# Designing a minibinder against a YecA family protein

The target is a YecA family protein from Gammaproteobacteria, or possibly one domain of it.

Target sequence: MEAVVIVEFNDIADAFIRANLMGSPAELHGVLCGRISGGEHLSEDKLVAVVAEFLDVGLERVEDLGDMLPELYRFSVGQICSSGFEFLPLLPDDDFSLNERLSSLGEWCQGFLFGLGNSGLSVETELTGDIADALGDLASISHVGTLEDENGEEEDEVSYTELVEYVRVAILLIYAELHVPEDHSSPTVH

Its binding site is mostly helical and mixes nonpolar side chains with many acidic ones. The binder has 66 residues and meets this surface with three helices and a loop.

Starting binder: METEKEKLKARLRGVFRRLKNNDGIKKFFEAINNGEDSSMDDDARETLSESKEEVKEVRKEFEKLQ

Computed backbone of the complex, before any changes:
């Protein structure tokens, strides 16, 4: 029986620090969620390779993350694929500045787009207008995190919360639309 | 041919379109794209909250079909 461990932003951040790795915990979570939403199942070896490419390091450096990486992957699968979990991007908590949280949200969205784009979706996969709109919104949010917006205002705190909630809806729309139906052709009768 | 999966997907698309068609949510994203401050009004927040709850229901039904 394999229990799914709840993973928080600081668990990933601490693992990066201990391994002396430079990376955004939010962006990594986004990459994994993007791969999952595109229908990929990552074996242990593939997971290591994906993260090594993301961090631009050798495979041994990814092994320094220890159990955090498979735990994060299983947690992410649960968030995207199981109704028993609520999906929430892994983001810094309120102890971090608004600018840090907005930047992390943008990095999460960028990671998701990158992971989805590399997930093995065929070029013939049709994106509905709703999915294209959702992807465009994620790209818009990723720019807020990189372009330095106005900060230090309480209205910006409300905007951050509203952006996070919007991402939660958009991601599940994307996943549900891209998840391939399996029973379309069942030609054999027994 | 309407499968239960297709009905759930249509329901989720409906949720997303209600969000995109809400005037407060439209204004919120227009401001973001223009680099301006904005926040959602009470109607937009309520619509988003209702959408989140409906998405949770859709997820439960979708999982039963897996």
């Amino acid at each position: 029986m394999e229990a799914v461990v709840i993973v928080e932003f600081n668990d990933i951040a601490d693992a990066f620090i201990r391994a002396n790795l430079m990376g955004s915990p939010a962006e990594l979570h986004g990459v994994l969620c993007g791969r999952i939403s595109g229908g990929e199942h990552l074996s242990e070896d593939k997971l290591v390779a994906v993260v090594a490419e993301f961090l631009d390091v050798g495979l041994e450096r990814v092994e320094d993350l220890g159990d955090m990486l498979p735990e994060l992957y299983r947690f992410s699968v649960g968030q995207i694929c199981s109704s028993g979990f609520e999906f929430l991007p892994l983001l810094p908590d309120d102890d971090f500045s608004l600018n840090e949280r907005l930047s992390s949200l943008g990095e999460w969205c960028q990671g998701f787009l990158f992971g989805l784009g590399n997930s093995g979706l065929s070029v013939e996969t049709e994106l509905t207008g709703d999915i294209a709109d959702a992807l465009g919104d994620l790209a818009s949010i990723s720019h807020v995190g990189t372009l330095e917006d106005e900060n230090g205002e309480e209205e910006d705190e409300v905007s951050y919360t509203e952006l996070v909630e919007y991402v939660r809806v958009a991601i599940l729309l994307i996943y549900a639309e891209l998840h391939v139906p399996e029973d379309h052709s069942s030609p054999t009768v027994h | 041919m309407e499968t239960e999966k297709e009905k759930l997907k249509a329901r989720l698309r409906g949720v997303f379109r209600r969000l995109k068609n809400n005037d407060g949510i439209k204004k919120f994203f227009e401001a973001i794209n223009n680099g301006e401050d904005s926040s959602m009004d009470d109607d937009a927040r309520e619509t988003l909250s209702e959408s989140k709850e409906e998405v949770k229901e859709v997820r439960k039904e979708f999982e039963k079909l897996q």

All structures and binding outcomes here are computed predictions, and none comes from an assay. Each variant is compared with the template, the best design so far. Residues numbered up to 66 below are the binder's, and those with higher numbers are the target's.

## 1. K9Y

Lys9, in the binder's first helix, rests against target Glu177. With K9Y, the binder is predicted to bind less readily. The variant cannot be placed confidently on the target, so its contacts are unknown. Losing a positive charge beside a glutamate may be the cost.

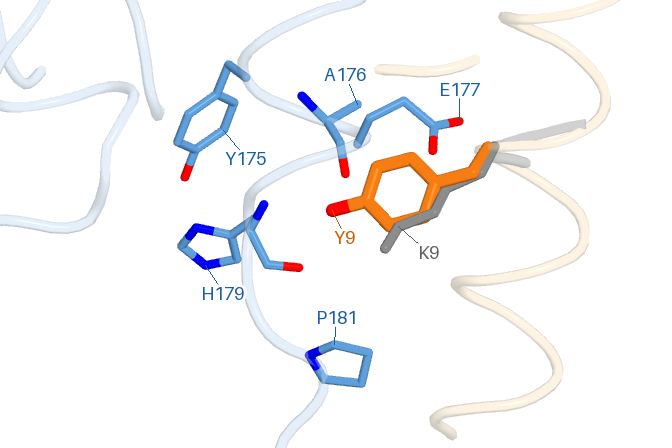
K9Y overlaid on the template's pose, with the old side chain gray, the new one orange, and target residues including Glu177 and His179 blue. Here and below, any dashes link polar atoms that lie close in one sampled model; the text follows the consensus of the predictions, so the two can differ.

## 2. K9F

K9F replaces the same lysine beside Glu177 with phenylalanine. Predicted affinity is reduced, again without a reliable pose. Since both rings fare poorly, tyrosine's hydroxyl is unlikely to be the problem, and a flexible, charged side chain probably suits this spot better.

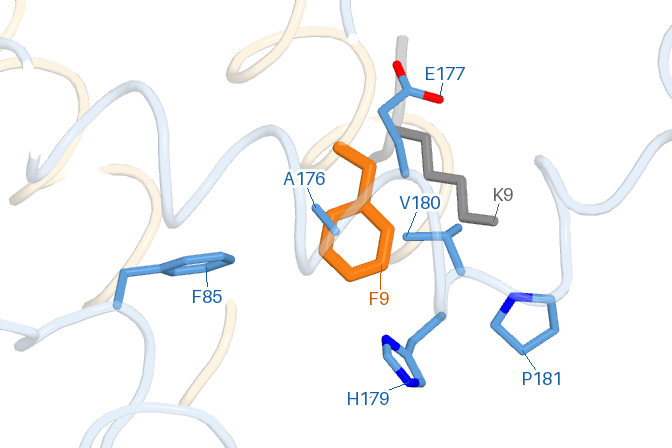
K9F with target Phe85, Glu177, His179 and Val180.

## 3. F28H and S39N

Phe28, in the second helix, contacts target Ser159, Glu162 and Leu163, while loop residue Ser39 only grazes Val158, Ser159 and Glu162. Together, F28H and S39N are expected to weaken the complex. No dependable pose emerges. Histidine may be too polar a partner for Leu163, but the two mutations cannot be separated.

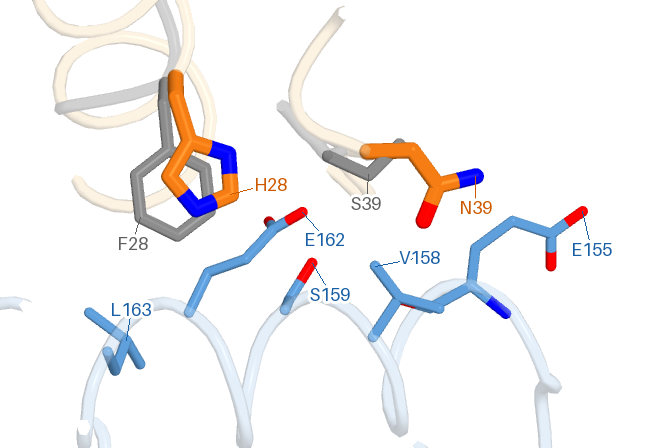
F28H and S39N overlaid on the template's pose, near target Val158, Ser159, Glu162 and Leu163.

## 4. S38Y

Ser38, in the loop, makes a backbone hydrogen bond to target Ser159. Carrying S38Y, the binder is predicted to bind far more readily, and this variant becomes the template.

Tyr38 keeps the hydrogen bond and lays its ring against Val144, Leu147, Ser159 and Leu163. Nearby, Phe29 gains contact with Ser140 and Ile32 with Val144, while Asp37 no longer sits close to the like-charged Asp156. The gain probably comes from covering a nonpolar patch that serine is too small to reach.

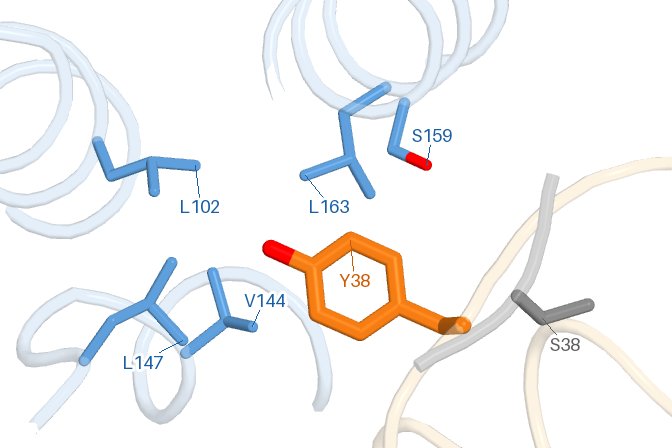
S38Y with target Val144, Leu147, Ser159 and Leu163.

## 5. M40K and K60H

Loop residue Met40 lies against target Glu162 and makes a backbone hydrogen bond to it. Lys60, in the third helix, hardly reaches Ser83. After M40K and K60H, computed affinity is greatly reduced. The binder's placement is uncertain. Met40 has more contact to lose, making it the likelier cause, though this pair alone cannot show that.

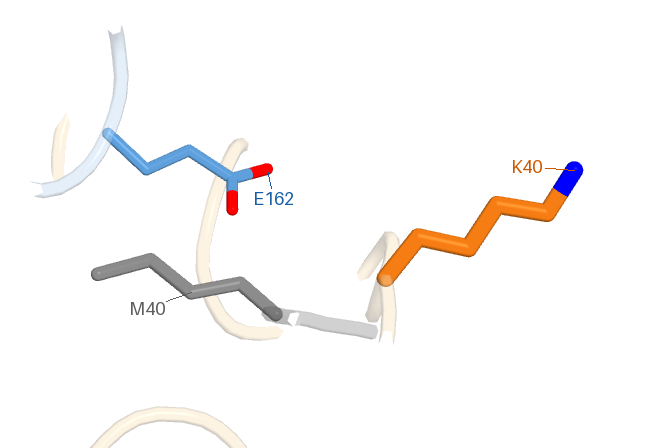
M40K overlaid on the template's pose, beside target Glu162.

## 6. F29Y and L48E

Phe29, in the second helix, sits among target Asp137, Ser140, Ile141 and Tyr166. Leu48, in the third, meets Glu165, Tyr166 and Val169. F29Y with L48E is expected to weaken the complex severely. There is no trustworthy pose, and either mutation could be responsible: one adds a hydroxyl at a packed position, and the other puts a negative charge beside Glu165.

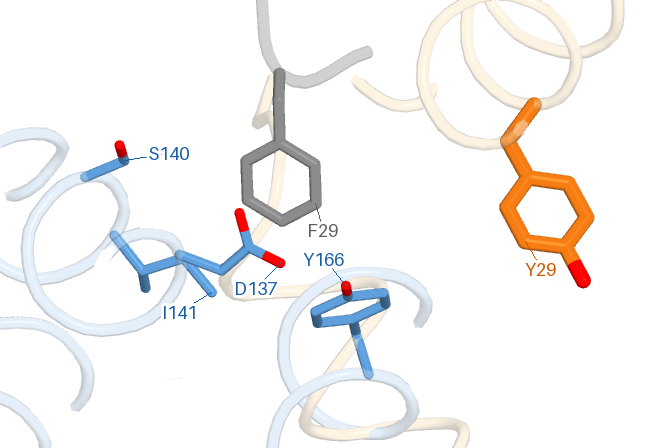
F29Y overlaid on the template's pose, among target Asp137, Ser140, Ile141 and Tyr166.

## 7. F29H and K52S

Phe29 changes again, now with third-helix Lys52, which forms a salt bridge to target Glu165, touches Val169 and lies near the like-charged Arg168. With F29H and K52S, the modelled binder binds far less readily. Its contacts cannot be assigned with confidence, so poorer packing at position 29 and a lost salt bridge both remain possible causes.

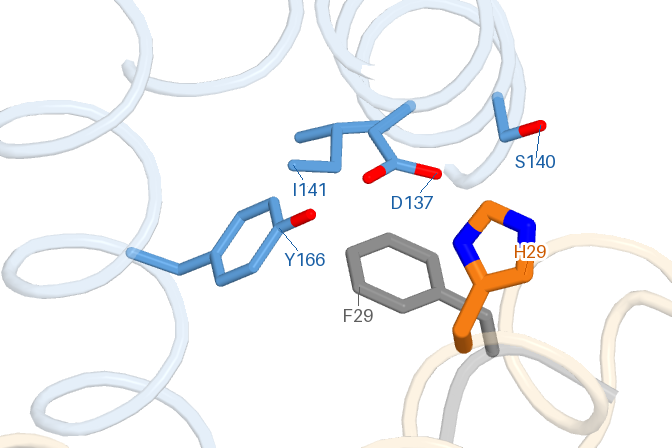
F29H from the paired variant, with target Asp137, Ser140, Ile141 and Tyr166.

## 8. F29H

Here F29H alone alters the ring facing target Ile141 and Tyr166. Predicted affinity falls sharply, so this mutation needs no help from K52S to do harm. Although the pose is unresolved, a reasonable inference is that the smaller, more polar histidine cannot reproduce phenylalanine's hydrophobic packing.

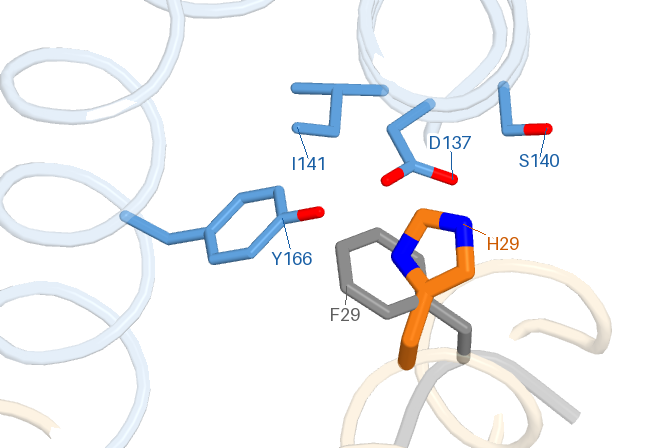
F29H alone, with target Asp137, Ser140, Ile141 and Tyr166.

## 9. Y38F

Y38F removes the hydroxyl from the ring covering target Val144, Leu147 and Leu163. It is expected to leave the complex about as stable as before, and the template keeps tyrosine. Phe38 makes the same contacts, including the backbone hydrogen bond to Ser159, although Phe29 loses touch with Ser140. The ring therefore seems to be what matters.

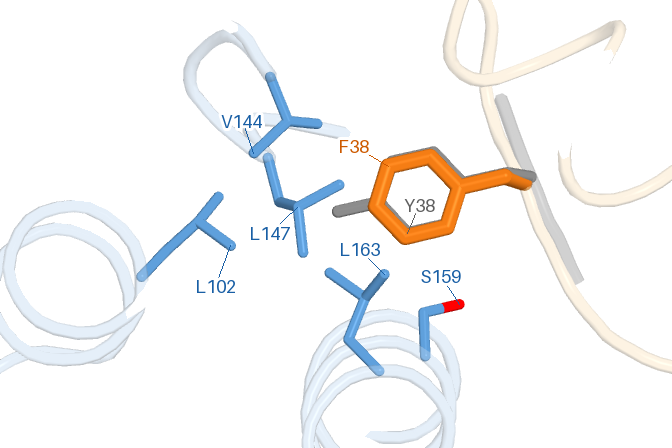
Y38F with target Val144, Leu147, Ser159 and Leu163.

## 10. V15I and D37K

Neither Val15, in the first helix, nor Asp37, in the loop, touches the target consistently. With V15I and D37K, the binder is predicted to bind more readily, and both mutations enter the template.

Ile15 reaches target Leu173, while Lys37 just brushes Glu155 and Asp156. Extra nonpolar contact could help, as could reversing a charge near acidic residues, since electrostatic attraction acts over a distance. Neither mutation can be credited alone.

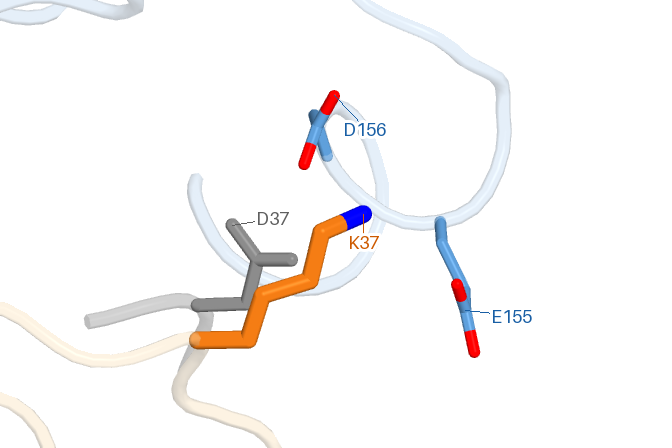
D37K with target Glu155 and Asp156.

## 11. M40K

In this template, Met40 contacts target Glu162 and Tyr166 and retains its backbone hydrogen bond to Glu162. After M40K alone, computed affinity is much lower.

Lys40 scarcely meets Glu162, and the binder shifts. Tyr38 loses Val144 and Leu163, and Ile15 loses Leu173, despite new contacts elsewhere on the first helix. Methionine probably helps seat the loop, a job that an opposite charge beside Glu162 does not accomplish.

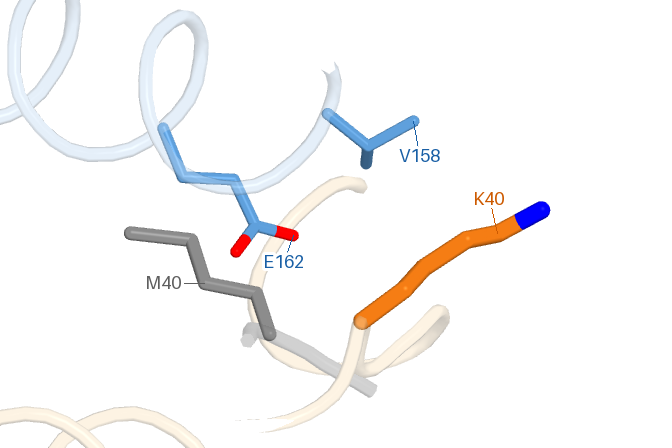
M40K near target Val158 and Glu162, with the template overlaid on the variant's pose.

## 12. F28K

Phe28 rests on target Glu162 and Leu163. F28K is expected to weaken the complex. Yet Lys28 hydrogen-bonds to Ser159, forms a salt bridge with Glu162 and still touches Leu163, and Lys37 pairs with Asp156.

Meanwhile, Tyr38 loses Val144 and its hydrogen bond to Ser159, and Phe29 loses Ser140. Phenylalanine may support the surrounding packing better than a polar residue does, which would also fit the variant containing F28H.

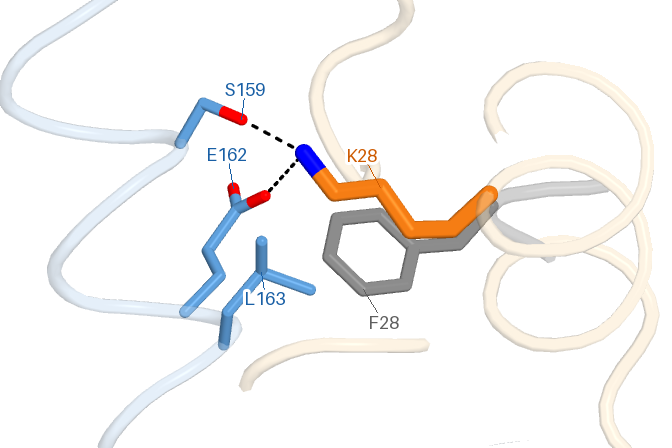
F28K with target Ser159, Glu162 and Leu163.

## 13. K37H

Lys37 lies at the fringe of target Glu155 and Asp156. With K37H, the binder is modelled as binding less readily. His37 touches the same pair just as lightly, so local contacts do not explain the difference. Histidine is mostly neutral and may forfeit longer-range attraction. Distant contacts also rearrange, with Ile15 leaving Leu173 and Phe62 leaving His179.

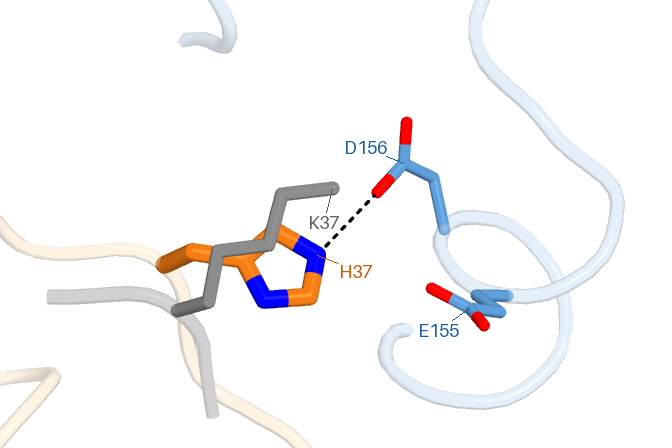
K37H with target Glu155 and Asp156.

## 14. K20R and L48Q

Lys20, in the first helix, forms a salt bridge with target Asp133, and Leu48 lies against Glu165, Tyr166 and Val169. Predicted affinity after K20R and L48Q is reduced.

Arg20 keeps Asp133, adds a salt bridge to Asp137 and touches Tyr166, but Gln48 makes no lasting contact and the binder moves. Lost leucine packing plausibly outweighs arginine's additions, although neither mutation is tested alone.

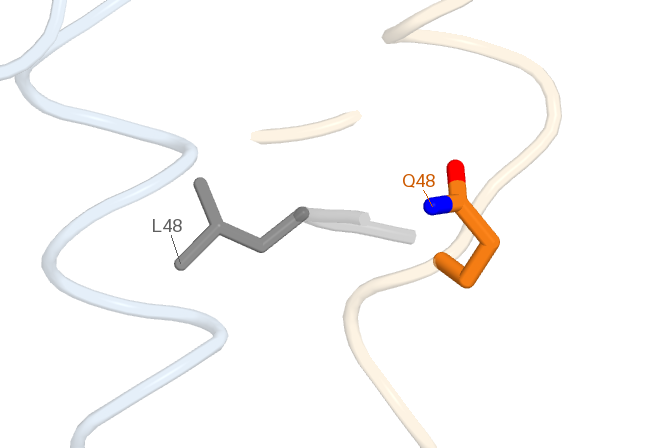
L48Q with the template overlaid on the variant's pose and no target residue near enough to draw.

## 15. K52M

Lys52 pairs with target Glu165 and touches Val169, but also sits near the positive Arg168. K52M is expected to strengthen the complex, and it joins the template.

Met52 lies along Arg168, Val169 and Leu172. Elsewhere, Phe62 gains Pro181, while Lys56 comes near Arg168. Broader nonpolar contact and relief of repulsion at position 52 appear to be worth more than the salt bridge.

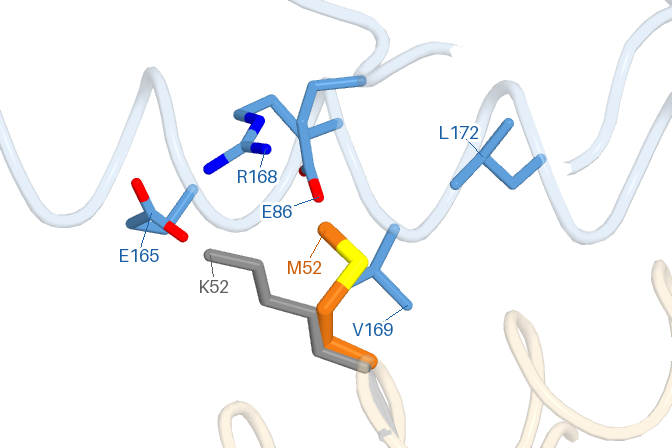
K52M with target Glu165, Arg168, Val169 and Leu172.

## 16. R59H

Arg59, in the third helix, hydrogen-bonds to the target backbone at Gln79, Ile80 and Ser82 and leans on Ser83 and Leu172. With R59H, the binder is predicted to bind much less readily. His59 only skims Ser83 and Leu172, and the first helix's contacts rearrange. Histidine probably lacks the reach and the array of donors needed to engage those backbone carbonyls together.

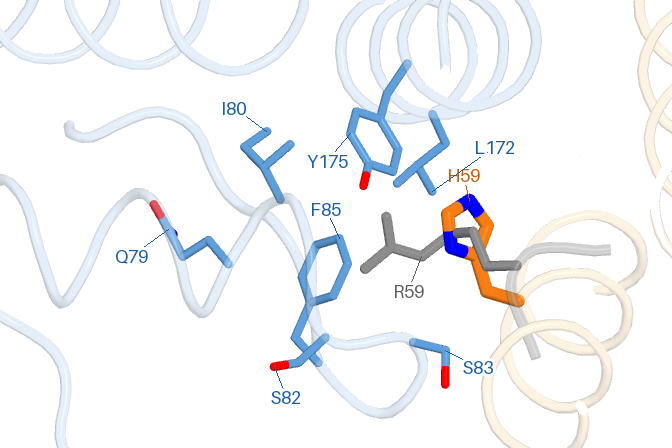
R59H with target Gln79, Ile80, Ser82, Ser83 and Leu172.

## 17. K37R

In the current template, Lys37 lies against target Glu155 and forms salt bridges with it and Asp156. Computed affinity after K37R is essentially unchanged, so lysine stays. Arg37 pairs only with Asp156, and Glu63 gains packing against Ser83. Positive charge seems more important here than the exact pairing.

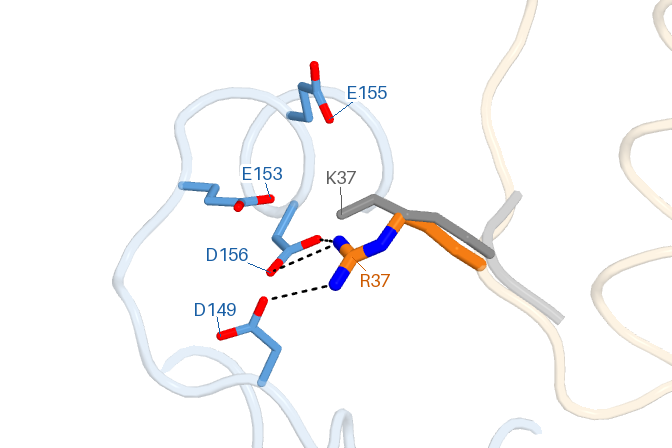
K37R with target Asp149, Glu153, Glu155 and Asp156.

## 18. I32V

Ile32, in the second helix, touches target Ser140 and Val144. I32V is expected to leave the strength of the complex about the same, and the template keeps isoleucine. Val32 reaches both partners, though Phe29 loses Ser140, suggesting that isoleucine's extra carbon contributes little.

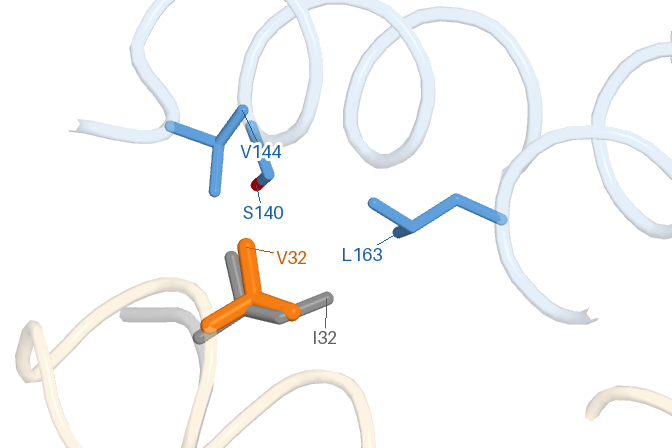
I32V with target Ser140, Val144 and Leu163.

## What this target wants from a binder

The best design is variant 15, which carries V15I, D37K, S38Y and K52M. It is predicted to bind far better than the starting binder, and its interface is modelled with confidence.

Final sequence: METEKEKLKARLRGIFRRLKNNDGIKKFFEAINNGEKYSMDDDARETLSESMEEVKEVRKEFEKLQ

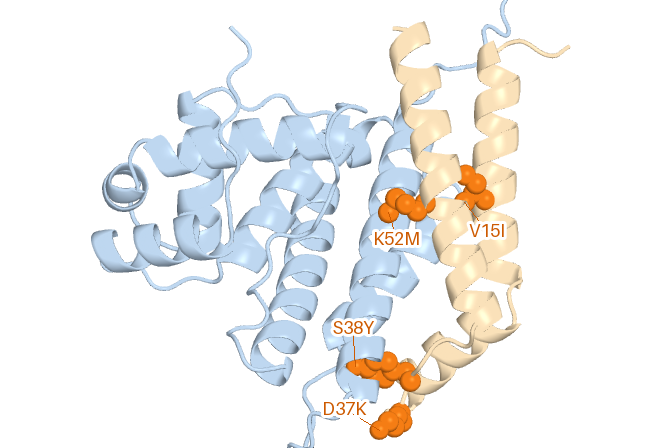
The final complex, with the target pale blue, the binder pale orange, and side chains that differ from the start as orange spheres.

The predictions favor nonpolar packing across the target's helices. Binder positions 28 and 29 prefer phenylalanine, facing Leu163, Ile141 and Tyr166. Position 38 wants an aromatic ring, either tyrosine or phenylalanine, over Val144 and Leu163. Methionine suits positions 40 and 52, and position 32 accepts isoleucine or valine. Leu48 and Ile15 also look useful, though their evidence comes only from paired mutations.

Around this packing, the predictions favor arginine at 59 to engage the target backbone, lysine or arginine at 37 near Glu155 and Asp156, and lysine over an aromatic ring at 9.

They disfavor histidine at 29, 37 and 59, and lysine at 28 and 40. Even on this acidic target, positive charge appears to belong at the edges of the interface, and giving up a well-packed nonpolar side chain for a possible salt bridge is predicted to cost affinity.